# Minibinder mutants against an Asgard CDC48 N-terminal subdomain protein

The target was a CDC48 N-terminal subdomain domain-containing protein from the Asgard group.

Target sequence: MPKEKRLRIFHDETAIAGELVIHTDLKDELEIKTKAEIVVAKRRFIFRVKTLKTIEEFKIFGNPEDLQSKGIQDNSIATIRAPIE

Starting binder, the first template: SEEEEDEDLYELLRQLAKAALATGNYSLVRAMIRRIEARSSPRLRRIVRQYLRVLDKMEAKARARAERRRRSQ

Predicted structure:
């Protein structure tokens, strides 16, 4: 089982559709490489990952239109992990 | 390292996009991003071009909002 965390995900206009922005330490902790899986209400979505050191370690950021099309609301709780195979 | 370089560029571009959103001056920010593109290696230019597209989308949304407000007057 890959390591996972339940964190709040936020809409960020400056994020690129299809990508998530997470803290560099969070990526390392969860052993995420280039892609991450988001689980919300038993639905699973794959995103490419970008990292920054200047954001909070406990938040996930994504593009508003992208997240909204997937039914992921601003400031909602999601599980994040490396993709399962 | 390439990863650290990519992260630094991404942070800069993200902050420029935020500045465009806050000020409404998309033409100035686009010019700044184009200058970055001209000085970037081929590998980094891909990241820069993604942000030019992000900026275009943000500007289009801002124009659509302004259009809706004019019609409601």
């Amino acid at each position: 089982m890959p390591k996972e965390k339940r964190l709040r995900i936020f809409h960020d206009e400056t994020a690129i559709a299809g990508e998530l922005v997470i803290h560099t330490d969070l990526k390392d902790e969860l052993e995420i490489k280039t892609k991450a899986e988001i689980v919300v209400a038993k639905r699973r979505f794959i995103f490419r990952v970008k990292t920054l050191k200047t954001i909070e370690e406990f938040k996930i950021f994504g593009n508003p239109e992208d997240l909204q099309s997937k039914g992921i609301q601003d400031n909602s709780i999601a599980t994040i992990r490396a993709p399962i195979e | 390292s390439e990863e650290e370089e990519d992260e630094d560029l991404y942070e800069l571009l993200r902050q420029l996009a935020k500045a465009a959103l806050a000020t409404g001056n998309y033409s100035l920010v686009r010019a700044m991003i184009r200058r970055i593109e001209a000085r970037s290696s081929p590998r980094l230019r891909r990241i820069v071009r993604q942000y030019l597209r992000v900026l275009d989308k943000m500007e289009a949304k801002a124009r659509a909002r302004a259009e809706r407000r004019r019609r409601s007057q």

All structures and binding effects described here were predicted by computation, not measured.

## 1. Positions 54, 58 and 65

Isoleucine in place of the binder's Val54, with lysines in place of Met58 and Arg65, was predicted to destabilize the complex. Valine had packed against target Ile16, which isoleucine only grazed. Lys58 formed salt bridges with target Glu13 and Glu65, but binder Lys61 lost its bridge to Glu13, suggesting that the lysines competed.

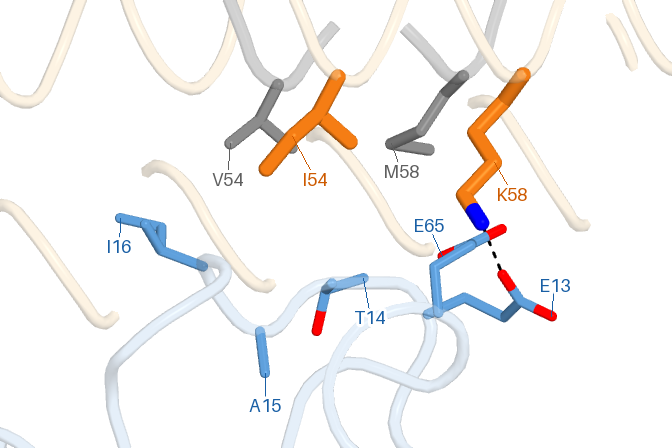
Isoleucine and lysine in place of Val54 and Met58, with old side chains gray, new ones orange, and target residues, including Glu13, Ile16 and Glu65, blue. Here and below, any dashes link polar atoms that lie close in one sampled model; the text counts only contacts that most of the models share.

## 2. Positions 4, 14 and 54

Lysine, alanine and phenylalanine in place of Glu4, Arg14 and Val54 were predicted to destabilize the complex greatly. No reliable binding geometry emerged. Alanine could not reproduce arginine's salt bridge to target Asp12, and phenylalanine may have crowded target Ile16.

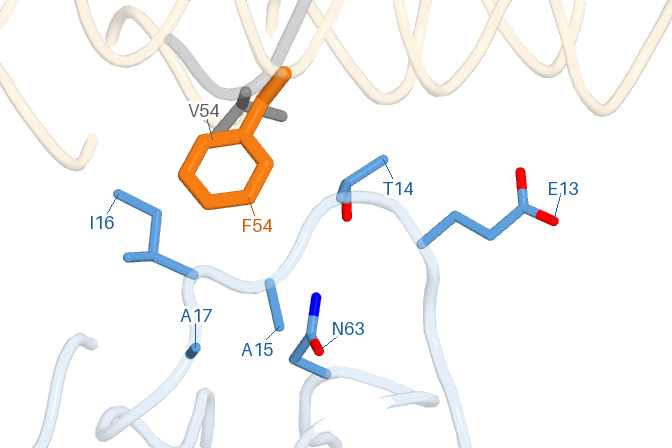
Phenylalanine in place of Val54, beside target Glu13, Ile16 and Asn63.

## 3. Positions 10, 14 and 18

This mutant had leucine, methionine and proline in place of Tyr10, Arg14 and Lys18, and its predicted destabilization was large. Its placement was uncertain, but both positive partners of target Asp12 were gone. Proline, lacking a backbone amide hydrogen, may also have disrupted the binder's first helix.

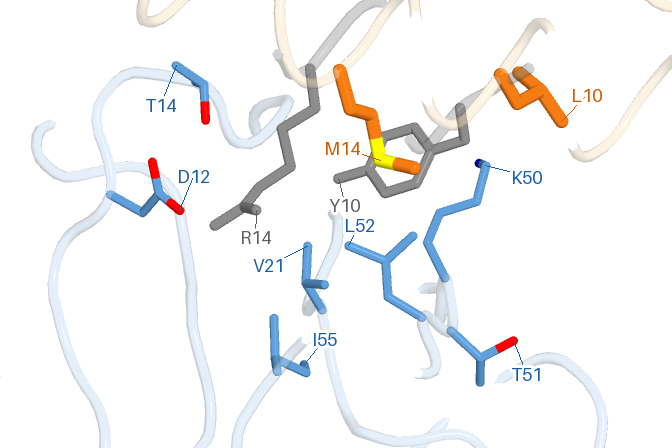
Methionine and leucine in place of Arg14 and Tyr10, overlaid on the template's pose near target Asp12, Val21 and Leu52.

## 4. Positions 49 and 54

Glutamine in place of Arg49 and alanine in place of Val54 left predicted stability essentially unchanged, and the template was kept. Neither residue at position 49 held a lasting target contact. Alanine only brushed target Ile16, so valine's packing there appeared dispensable.

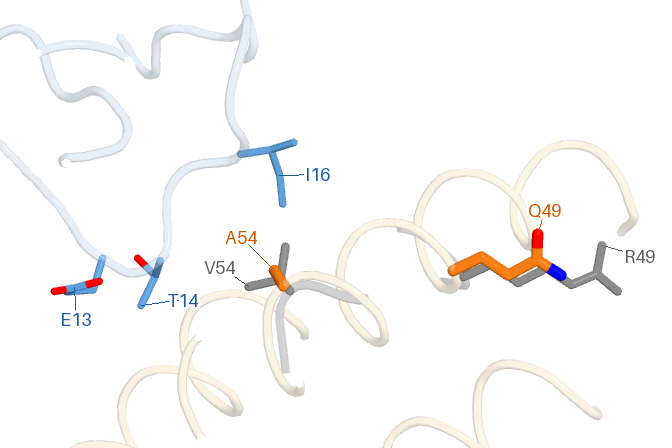
Alanine and glutamine in place of Val54 and Arg49, with target Glu13, Thr14 and Ile16.

## 5. Positions 7, 17 and 21

Leucine, histidine and lysine in place of Glu7, Ala17 and Leu21 were predicted to destabilize the complex severely. The mutant could not be positioned reliably. Leucine's side chain could not replace glutamate's hydrogen bond to target Thr51, and histidine was possibly too bulky where alanine had rested against target Thr14.

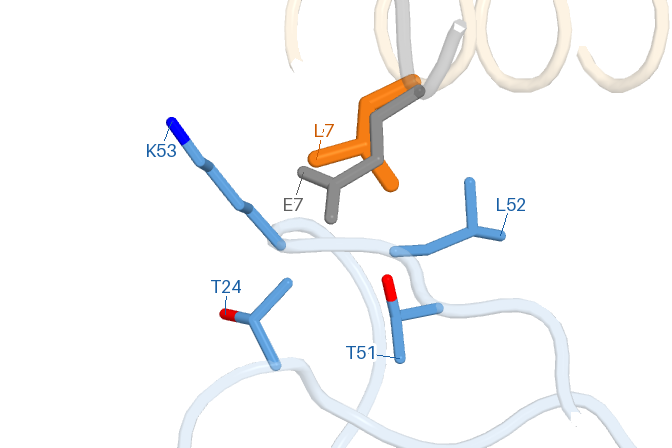
Leucine in place of Glu7, near target Thr51 and Leu52.

## 6. Positions 11, 14 and 17

With leucine, phenylalanine and histidine in place of Glu11, Arg14 and Ala17, the complex was predicted to be far less stable. Its geometry was uncertain. The mutations removed the polar groups that had engaged target Thr54 and Asp12, and again enlarged the residue facing target Thr14.

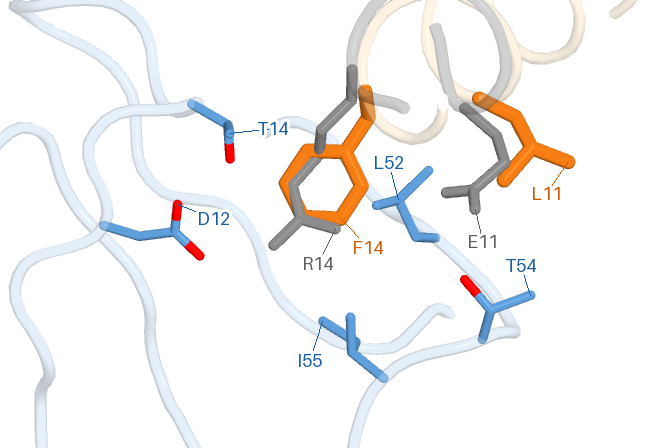
Phenylalanine and leucine in place of Arg14 and Glu11, near target Asp12, Leu52 and Thr54.

## 7. Positions 5, 14 and 51

Arginine, tyrosine and phenylalanine in place of Glu5, Arg14 and Tyr51 were predicted to destabilize the complex. Glu5 had made no persistent target contact, whereas Arg14 had paired with target Asp12 and Tyr51 had hydrogen-bonded to the backbone of target Thr14. Without a dependable model of the complex, the cause remained unclear.

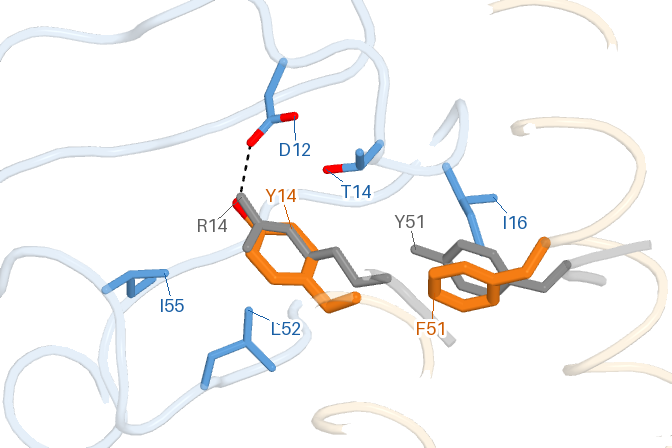
Tyrosine and phenylalanine in place of Arg14 and Tyr51, with target Asp12, Thr14 and Ile16.

## 8. Positions 18, 51 and 65

Arginine, histidine and glutamate in place of Lys18, Tyr51 and Arg65 were predicted to be roughly neutral and were not retained. Position 18's salt bridge to target Asp12 and position 51's hydrogen bond disappeared. His51 still lay against target Ile16, and binder Met58 gained packing with target Glu13, perhaps compensating.

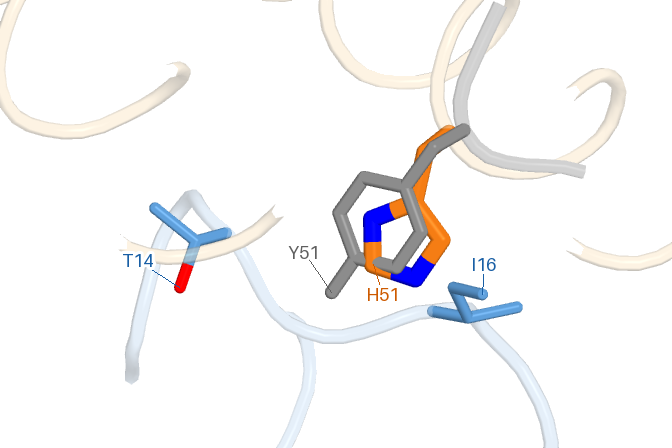
Histidine in place of Tyr51, beside target Thr14 and Ile16.

## 9. Positions 51 and 61

Histidine in place of Tyr51, now with alanine in place of Lys61, was predicted to destabilize the complex. Histidine behaved as in the previous mutant, while alanine gave up salt bridges to target Glu13 and Glu65. Losing the positive charge at this acidic patch was the likelier cause.

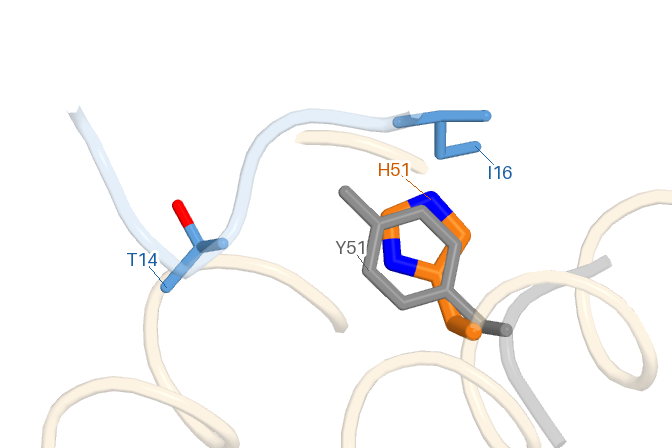
Histidine in place of Tyr51, with target Thr14 and Ile16.

## 10. Positions 14, 18 and 51

Tyrosine, glutamine and phenylalanine in place of Arg14, Lys18 and Tyr51 made little predicted difference, so the template stayed. Hydrogen bonds replaced both salt bridges to target Asp12, and Tyr14 spread across target Asp12, Thr14, Val21 and Leu52. Losses elsewhere, including binder Glu7's hydrogen bond to target Thr51, may have offset that packing.

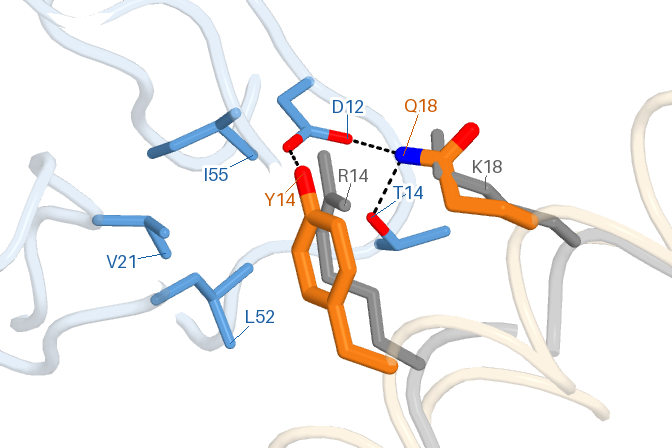
Tyrosine and glutamine in place of Arg14 and Lys18, near target Asp12, Thr14, Val21 and Leu52.

## 11. Positions 7 and 18

Glutamines in place of Glu7 and Lys18 were predicted to stabilize the complex greatly, and this mutant became the template. Gln7 hydrogen-bonded to the backbone of target Thr51; unlike charged glutamate, an amide can donate as well as accept. Gln18 stayed against target Thr14 without lysine's salt bridge. These modest changes did not explain so large a gain, and neither mutation was tested alone.

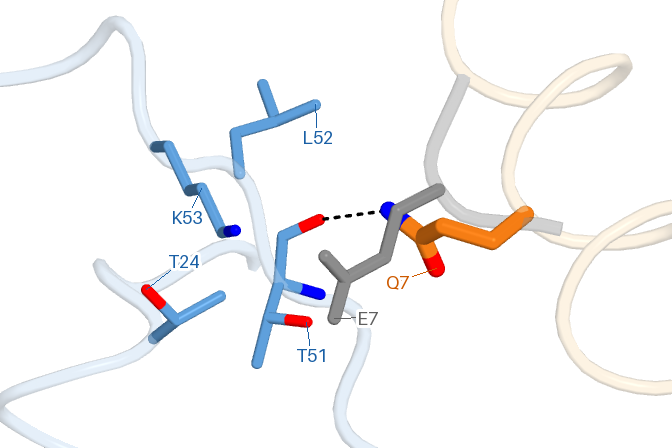
Glutamine in place of Glu7, near target Thr51, Leu52 and Lys53.

## 12. Positions 50, 51 and 54

Lysine, phenylalanine and asparagine in place of Gln50, Tyr51 and Val54 were predicted to stabilize the complex and were carried forward. All three packed around target Ile16. Binder Lys50 added a salt bridge to target Glu19, despite lying near the positive target Arg48. Where valine had made only glancing contact in this template, Asn54 hydrogen-bonded to the backbone of target Glu13. Together these gains plausibly outweighed tyrosine's lost hydrogen bond.

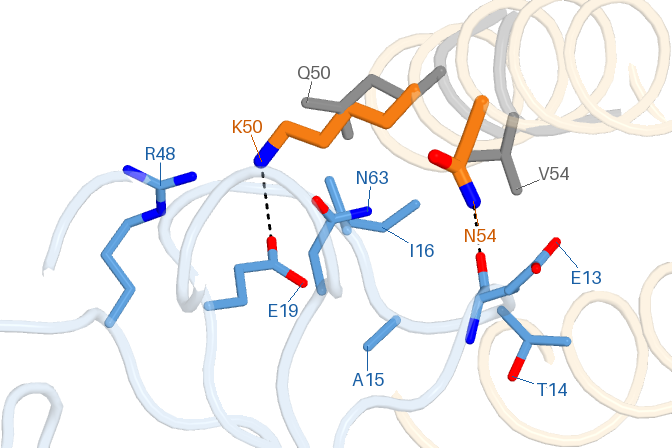
Asparagine and lysine in place of Val54 and Gln50, with target Glu13, Ile16, Glu19 and Arg48.

## 13. Positions 14, 15 and 34

With tyrosine, alanine and glutamate in place of Arg14, Gln15 and Arg34, the complex was predicted to be more stable, giving a new template. Tyr14 exchanged the salt bridge to target Asp12 for a hydrogen bond and covered target Thr14 and Val21 as well as Leu52. A ring with a polar tip seemed suited to this mixed surface, although positions 15 and 34, which lacked steady target contacts, could have contributed indirectly.

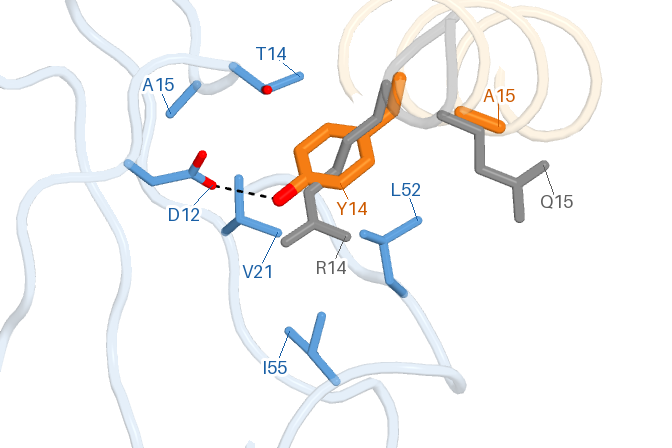
Tyrosine and alanine in place of Arg14 and Gln15, near target Asp12, Val21 and Leu52.

## 14. Positions 10, 51 and 54

Methionine, leucine and histidine in place of Tyr10, Phe51 and Asn54 were predicted to destabilize the complex sharply. Met10 reached target Lys50 but not Leu52, and Leu51 scarcely met target Ile16. His54 gained backbone hydrogen bonds but lost asparagine's bond to target Asn63. The extra bonds apparently could not make up for these losses.

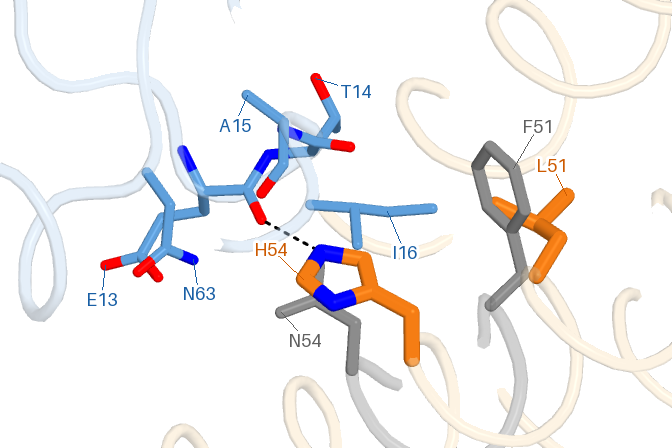
Histidine and leucine in place of Asn54 and Phe51, near target Glu13, Ile16 and Asn63.

## 15. Positions 17, 18 and 54

Leucine, histidine and valine in place of Ala17, Gln18 and Asn54 brought a large predicted destabilization. Leu17 and His18 kept contact with target Thr14, but valine forfeited the hydrogen bonds to target Glu13 and Asn63. Binder Tyr14 also lost its bond to target Asp12, perhaps because bulkier neighbours shifted the helix.

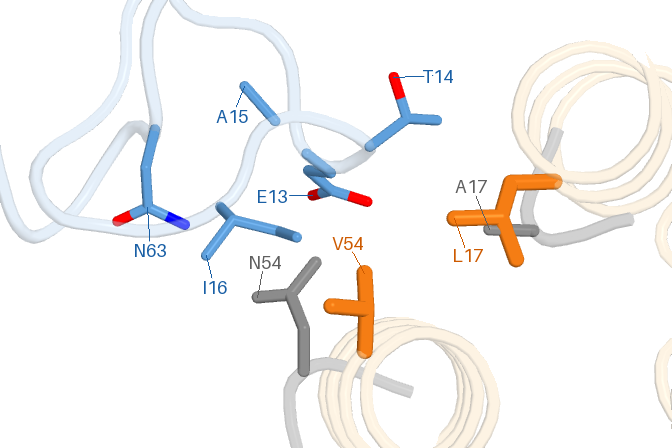
Valine and leucine in place of Asn54 and Ala17, with target Glu13, Thr14 and Asn63.

## 16. Positions 10, 11 and 51

Phenylalanine, aspartate and histidine in place of Tyr10, Glu11 and Phe51 were predicted to leave stability about the same, and the template stood. Phe10 packed against target Val21, Lys50 and Leu52, and His51 against target Ile16, while the shorter Asp11 only skimmed the target. Keeping rings at positions 10 and 51 probably preserved the fit.

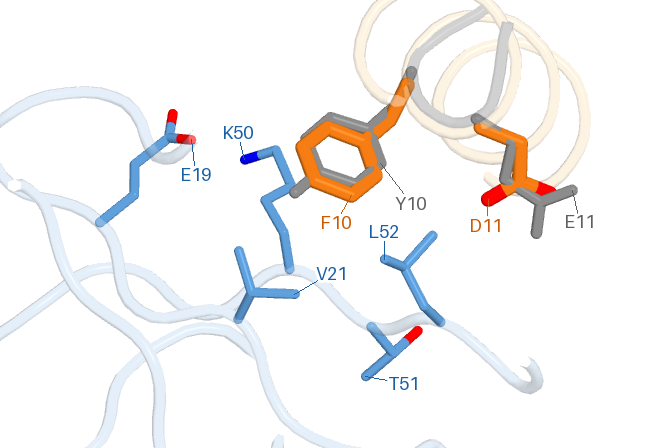
Phenylalanine and aspartate in place of Tyr10 and Glu11, near target Val21, Lys50 and Leu52.

## The final design and what the target favored

Mutant 13, which also carried the mutations of mutants 11 and 12, was the best design, predicted to form a far more stable complex than the starting binder.

Final sequence: SEEEEDQDLYELLYALAQAALATGNYSLVRAMIERIEARSSPRLRRIVRKFLRNLDKMEAKARARAERRRRSQ

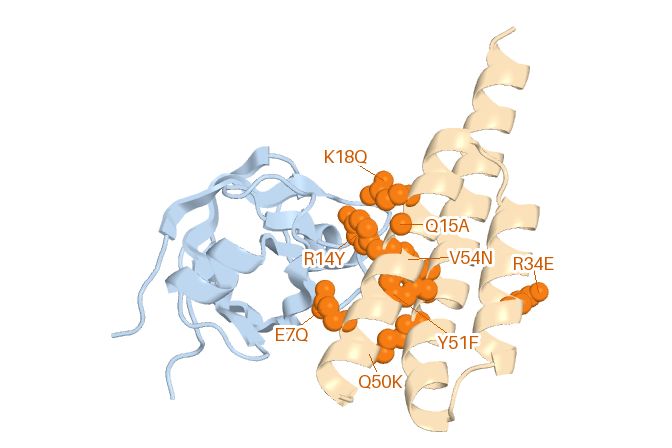
The final complex, with the target pale blue, the binder pale orange and side chains changed from the start as orange spheres.

On the binder's first helix, the predictions favored glutamine at 7 for the backbone of target Thr51, an aromatic ring at 10 against target Lys50 and Leu52, and tyrosine at 14 to combine packing with a hydrogen bond to target Asp12. Small Ala17 and neutral, polar Gln18 suited target Thr14.

On the third helix, they favored a ring at 51 against target Ile16, asparagine at 54 for target Asn63 and the Glu13 backbone, and lysines at 50 and 61, the first for target Glu19 and the second for target Glu13 and Glu65.

The predictions disfavored mutants with bulk at 17, proline at 18, a wholly nonpolar residue at 14, no ring at 10 or 51, or no positive charge at 61. Because mutations always came in groups, each preference remained an inference.